Mutations in a minibinder designed against a bacterial DUF2188 domain-containing protein

The target was a bacterial DUF2188 domain-containing protein.

Target sequence: MARRGVYHITPNSGGGWDVKKEGNQRASGHFDRKSDAISRGKGLAKNQPLGQIKIHGQDGKIQTEHTYKKDPYPPKG

Starting binder sequence: NFLERYGFNPTAGELKRMLKENPEELMRRLKAAGATSKKDADEMTDAFISIMGKAGEPVDPVVDFASAYAKEIS

Folding the sequences together gives this model.
């Protein structure tokens, strides 16, 4: 079973930015600043075995996406 | 759009260099251009992410810069 943890950074109609996991109805977090929302989404995605963030612009369209894959055998040094 | 409004339209390479080598100068230039509201900071973040993302560059330096700039103008 392939599981990809996808987090969207989307503008909120009431202001600010939401971090929302794909497939969830409720946002994982809400932030006034886009940079803070992106940092949170990145942290959440990096905790997934295969995580991704999708960053939306103010118009709601995806600007860019980044995939974070945990190395199952990271170098110690 | 932010880039046109403030006359600031770097290439991805130029932006990467500014963020790495002298982010304080970039902050000073943005402040001098009048980009000092919370909305300006978000629009800056949108624009810089678009530049770096389209070029396949990491956006982490943009996020770090945007966090520092938000503190600078608060």
């Amino acid at each position: 079973m392939a599981r990809r943890g996808v987090y969207h950074i989307t503008p909120n109609s009431g202001g600010g930015w939401d971090v929302k996991k794909e497939g969830n109805q409720r946002a994982s977090g809400h932030f006034d600043r886009k940079s803070d929302a992106i940092s949170r989404g990145k942290g959440l995605a990096k905790n997934q075995p295969l995580g991704q963030i999708k960053i939306h612009g103010q118009d709601g369209k995806i600007q860019t996406e980044h995939t974070y894959k945990k190395d199952p055998y990271p170098p110690k040094g | 759009n932010f880039l046109e409004r403030y006359g600031f339209n770097p290439t991805a390479g130029e932006l990467k260099r500014m963020l790495k080598e002298n982010p304080e100068e970039l902050m000073r230039r943005l402040k001098a251009a009048g980009a000092t509201s919370k909305k300006d900071a978000d629009e800056m973040t949108d624009a810089f992410i678009s530049i770096m993302g389209k070029a396949g560059e990491p956006v982490d330096p943009v996020v770090d810069f945007a966090s520092a700039y938000a503190k600078e103008i608060s």

All structures and outcomes described here were computed predictions for the binding interface, not measurements.

1. The first step combined D42→Q and A66→N in the binder. D42, on helix 4, hydrogen-bonded to target W17 and the backbone of target K34, while A66, on helix 5, grazed target S35. According to the prediction, the variant bound far worse than the parent sequence. It had no reliable placement on the target, and the effects of the two mutations could not be separated.

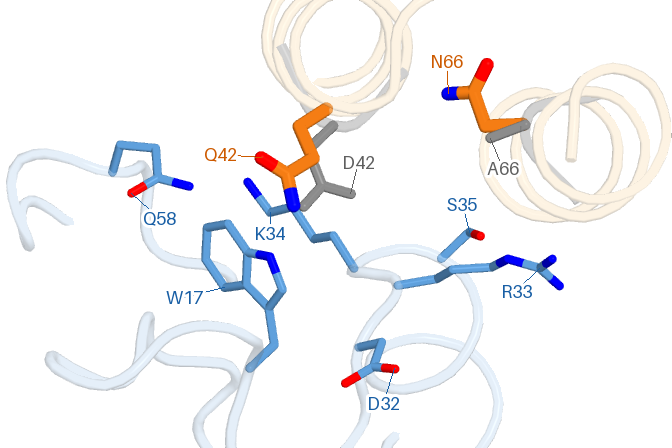
D42→Q and A66→N near target W17, K34 and S35, with old side chains in gray, new ones in orange and target residues in blue. Throughout, dashed lines are the polar contacts of just the one model drawn; the description keeps to bonds found in a majority of the models.

2. D46→E was paired with E57→Q. On helix 4, D46 formed a salt bridge with target K34 and a backbone hydrogen bond with target Q63; the loop residue E57 brushed target H66. With these mutations, the target was predicted to be held about equally tightly, and the parent sequence was kept. E46 preserved the aspartate's interactions and reached target G57 and the Q58 backbone, while Q57 made no lasting contact. Position 46 apparently tolerated a longer acidic side chain.

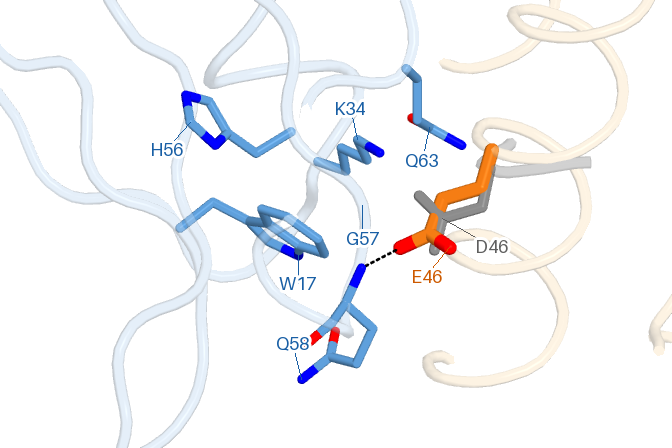
D46→E beside target K34, G57, Q58 and Q63.

3. D46→V replaced the partner of target K34, and A70→K replaced a helix 5 alanine resting against target R33. Applied to the parent sequence, the pair strongly disfavored predicted binding. No dependable complex emerged. Valine cannot form a salt bridge, and lysine may have been repelled by the arginine, so either could have been responsible.

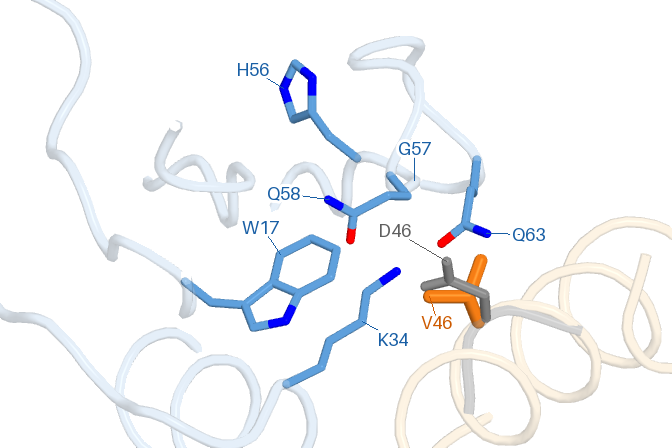
D46→V, superimposed on the parent pose, near target K34 and Q63.

4. D42→I altered the residue bonded to target W17 and K34, while D60→E lengthened a helix 5 residue salt-bridged to target K42. Incorporating both was predicted to reduce affinity sharply, and the binding geometry became uncertain. Since glutamate retained the charge, the loss of side-chain hydrogen bonding at position 42 seemed the likelier cause.

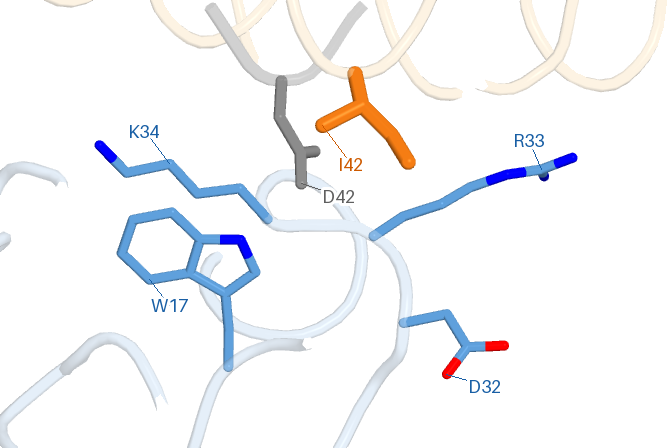
D42→I among target W17, D32, R33 and K34.

5. V59→Q and D60→R changed neighbors on helix 5, where V59 lightly touched target I55 and T64, and D60 paired with target K42. Given these mutations, the expected binding was greatly diminished. The binder found no well-defined position. Arginine facing a lysine would turn attraction into repulsion, although the polar replacement for V59 may also have contributed.

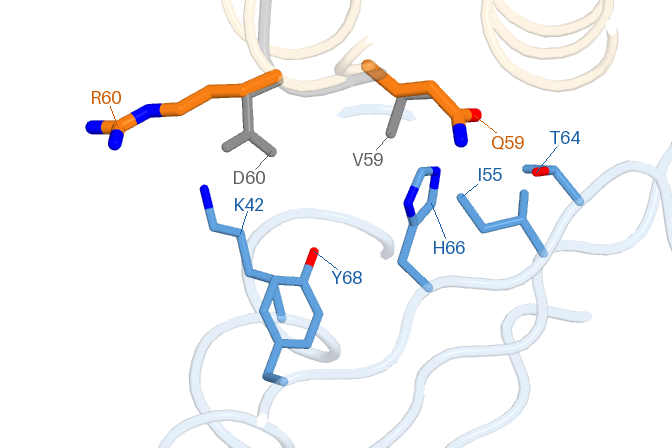
V59→Q and D60→R, overlaid on the parent pose, with target K42, I55 and T64.

6. I49→R was tested with E57→W. I49, on helix 4, lay against target I55, and E57 skimmed target H66. When both were introduced, the modelled complex was far weaker, with no trustworthy arrangement of the chains. A charged arginine plausibly suited the nonpolar I55 surface poorly, but an effect of the bulky tryptophan could not be excluded.

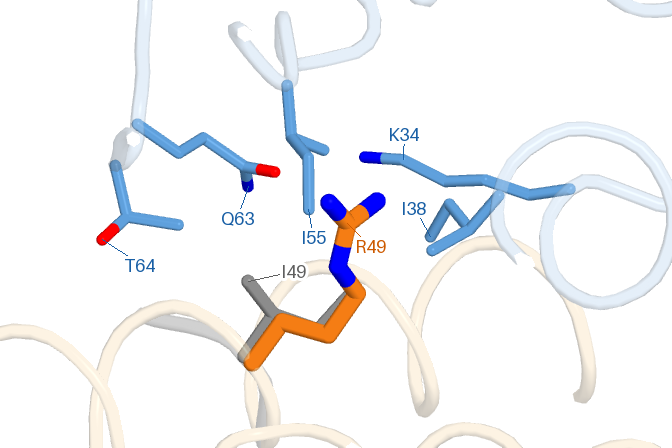
I49→R, placed on the parent pose, near target I38, I55 and T64.

7. D42→A alone shortened the side chain that hydrogen-bonded to target W17 and the K34 backbone. The prediction had this variant binding far worse than the parent sequence, and it could not be placed with confidence. Because alanine adds no bulk, the loss pointed to a need for polar contacts at this position.

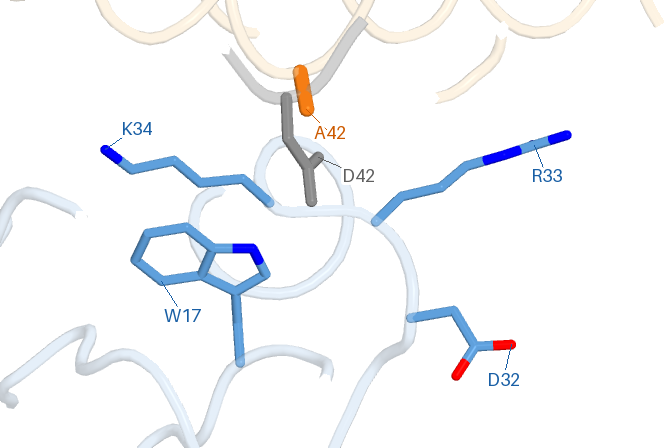
D42→A facing target W17 and K34.

8. N9→S changed a binder loop residue with no persistent target contact, and G53→A changed a helix 4 residue that just reached target T64. With both adopted, the target was expected to be held more tightly, and the variant became the parent sequence. S9 still made no steady contact, and A53 only grazed target Q63 and T64, so the contacts explained little. Alanine may have stabilized the helix, but it was not tested alone.

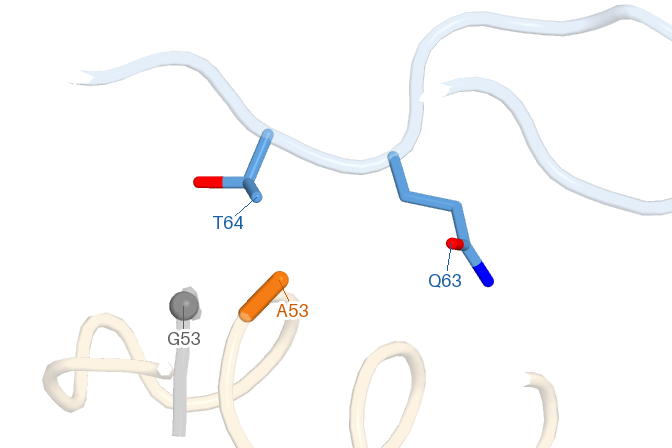
G53→A next to target Q63 and T64.

9. D42→I was combined with A66→Y. In the new parent sequence, D42 hydrogen-bonded to target W17 and the K34 backbone and lay against target R33 and K34; A66 made marginal contact with target S35. The pair heavily disfavored computed binding and left no credible bound structure. Isoleucine again removed the polar group, and tyrosine may have added crowding.

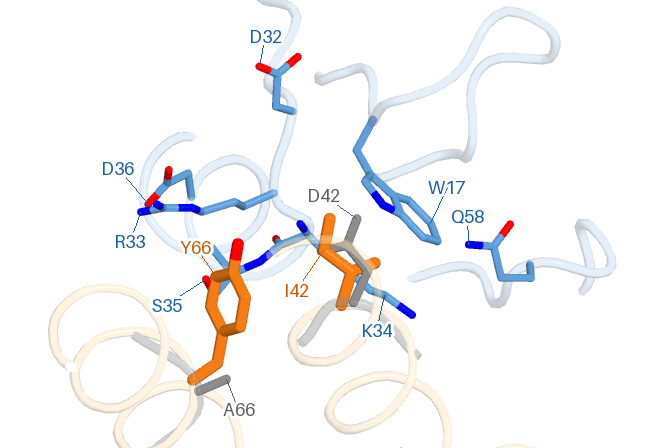
D42→I and A66→Y, superimposed on the parent pose, with target W17, R33, K34 and S35.

10. F8→M accompanied S67→K. The binder's loop residue F8 had no consistent target contact, and S67, on helix 5, brushed target S35 and S39. Incorporating the two boosted predicted affinity, and both were carried forward. K67 packed against those serines and hydrogen-bonded to S39, whereas M8 gained no stable contact. The reach of lysine offered the simplest explanation, though an indirect effect of M8 remained possible.

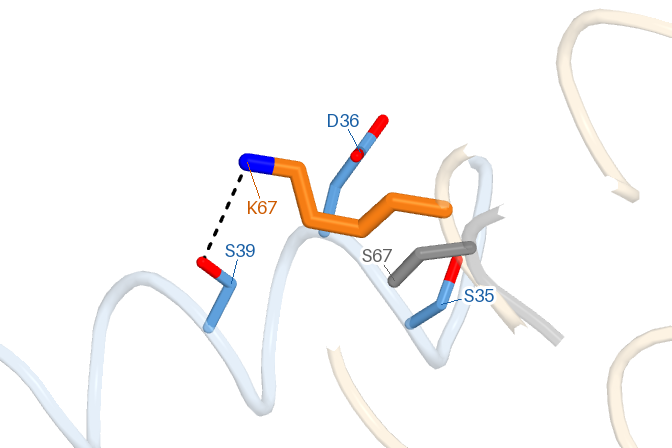
S67→K alongside target S35, D36 and S39.

11. D46→W, made alone, replaced the aspartate salt-bridged to target K34. Given this mutation, the model anticipated severely diminished binding and settled on no reliable complex. The loss belonged to position 46 and probably reflected the missing negative charge, perhaps compounded by the size of the indole ring.

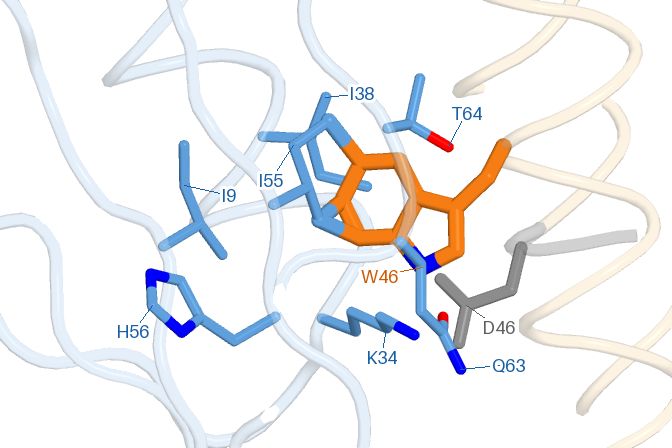
D46→W with target K34, I38, I55 and Q63.

12. I49→R was paired with V63→D. I49 now only skimmed target I38, I55 and T64, while V63, on helix 5, rested on target I38. Once these were introduced, the predicted complex was much weaker and its geometry unresolved. Both mutations put charges beside nonpolar target side chains, where shedding water would probably be costly.

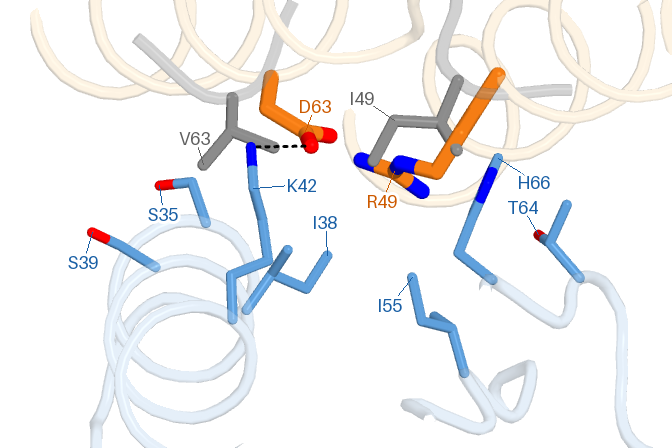
I49→R and V63→D near target I38, I55 and T64.

13. D46→M and A70→E changed the binder residues that paired with target K34 and packed against target R33, respectively. By the prediction, the variant bound far worse than the parent sequence, with no dependable orientation. Any attraction between E70 and R33 apparently failed to offset the lost salt bridge, and the glutamate may itself have fitted poorly.

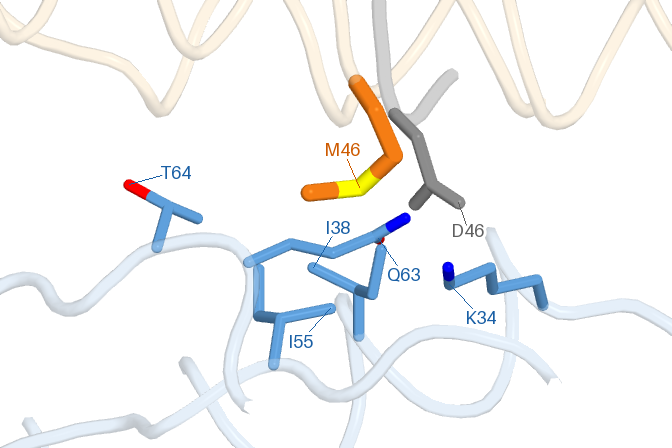
D46→M beside target K34, I55 and Q63.

14. V63→A trimmed the side chain lying on target I38, and K67→S reverted the lysine that contacted target S35 and hydrogen-bonded to target S39. Were both adopted, the target was predicted to be held far more weakly. A63 still packed against I38, but S67 merely brushed target S35 and D36. The lost hydrogen bond and a smaller nonpolar surface may both have mattered.

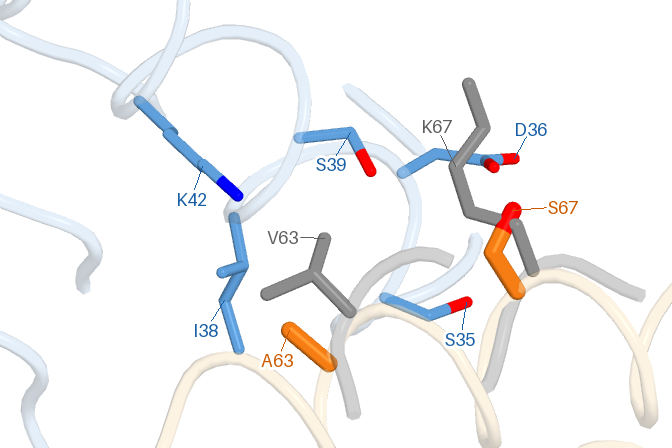
V63→A and K67→S opposite target S35, D36, I38 and S39.

15. D42→N exchanged an acid for an amide of similar size at the residue bonded to target W17 and the K34 backbone. Applied to the parent sequence, it favored predicted binding and was retained. N42 lost the W17 bond but hydrogen-bonded to the backbone of target D32 and K34 and packed against target R33, as binder K38 now did too. An amide can both donate and accept hydrogen bonds, which probably suited this backbone; removing a negative charge near D32 may also have helped.

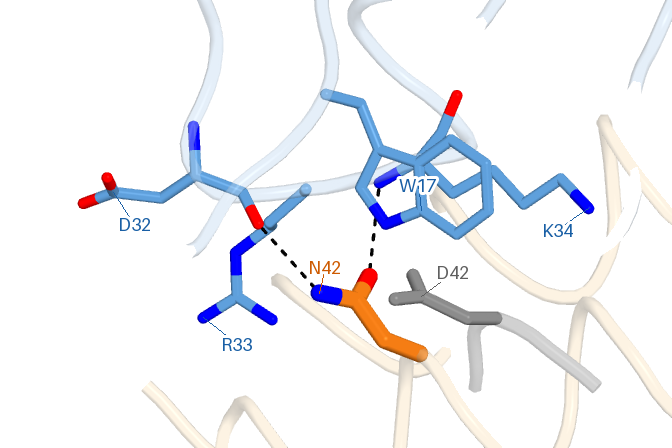
D42→N among target W17, D32, R33 and K34.

16. L19→M was combined with V63→L. L19, on binder helix 2, had no sustained target contact, whereas V63 sat against target S35 and I38. Incorporating them greatly reduced computed affinity. L63 kept the I38 contact but lost S35, and M19 did not engage the target. Leucine may have fitted less well, but this modest change hardly explained so large a loss, and M19 could have affected the fold.

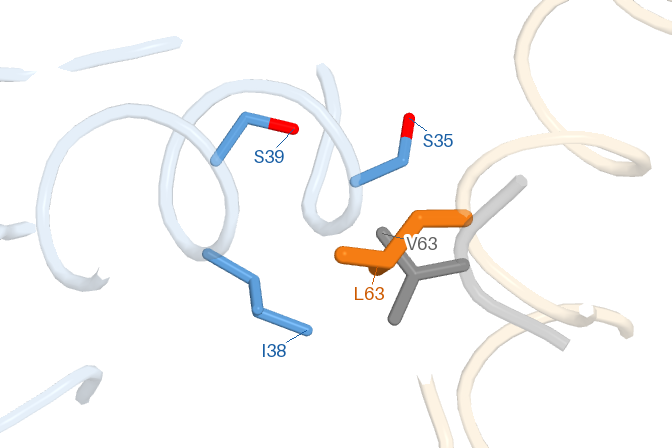
V63→L next to target S35, I38 and S39.

17. D46→N was made with I49→V. D46 salt-bridged to target K34, lay against target G57, and hydrogen-bonded to target Q63 and the Q58 backbone; I49 also packed against Q63. Given the pair, expected binding was greatly diminished, and no convincing complex formed. Loss of the charge at position 46 fitted the earlier steps, although the smaller valine may have shared responsibility.

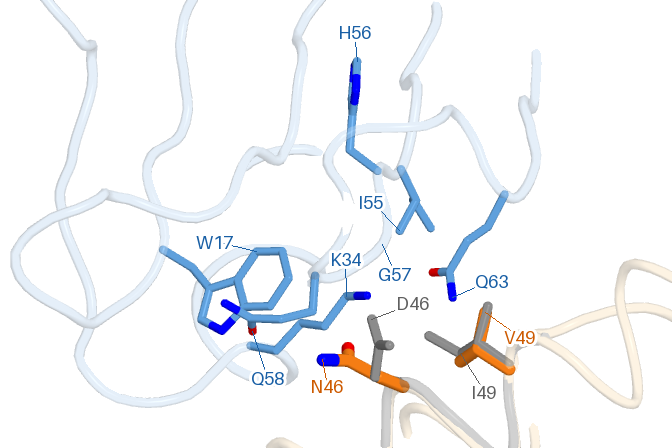
D46→N and I49→V, overlaid on the parent pose, with target K34, I55, Q58 and Q63.

The best design was that of step 15, carrying F8→M, N9→S, D42→N, G53→A and S67→K. It was predicted to bind far better than the starting binder, through a confidently modelled interface.

Final binder sequence: NFLERYGMSPTAGELKRMLKENPEELMRRLKAAGATSKKDANEMTDAFISIMAKAGEPVDPVVDFAKAYAKEIS

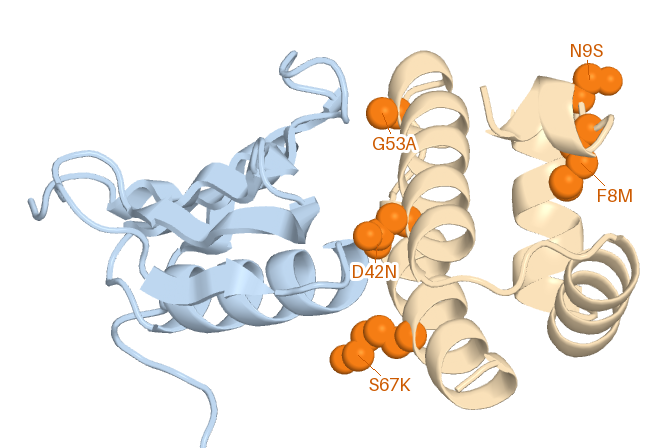
The whole final complex, with the target in pale blue, the binder in pale orange and side chains that differ from the start as orange spheres.

Overall, the predictions favored an interface carried by binder helices 4 and 5. Position 42 called for a short polar side chain that could hydrogen-bond to the target backbone around K34, with asparagine preferred to aspartate. Position 46 called for an acid, either aspartate or glutamate, opposite target K34. The evidence elsewhere came from paired mutations and was less certain. It favored valine at 63 against target S35 and I38, isoleucine at 49 near target I55 and Q63, aspartate at 60 facing target K42, lysine at 67 reaching target S39, and alanine at 53, 66 and 70. Binder K38, salt-bridged to target D32, and binder T45, resting on target K34, also lined the interface but were never varied.

The predictions argued most clearly against nonpolar residues at 42 and against losing the negative charge at 46. More tentatively, they disfavored the longer glutamine at 42, charged residues at 49, 63 or 70, charge reversal at 60, and either shrinking or enlarging V63.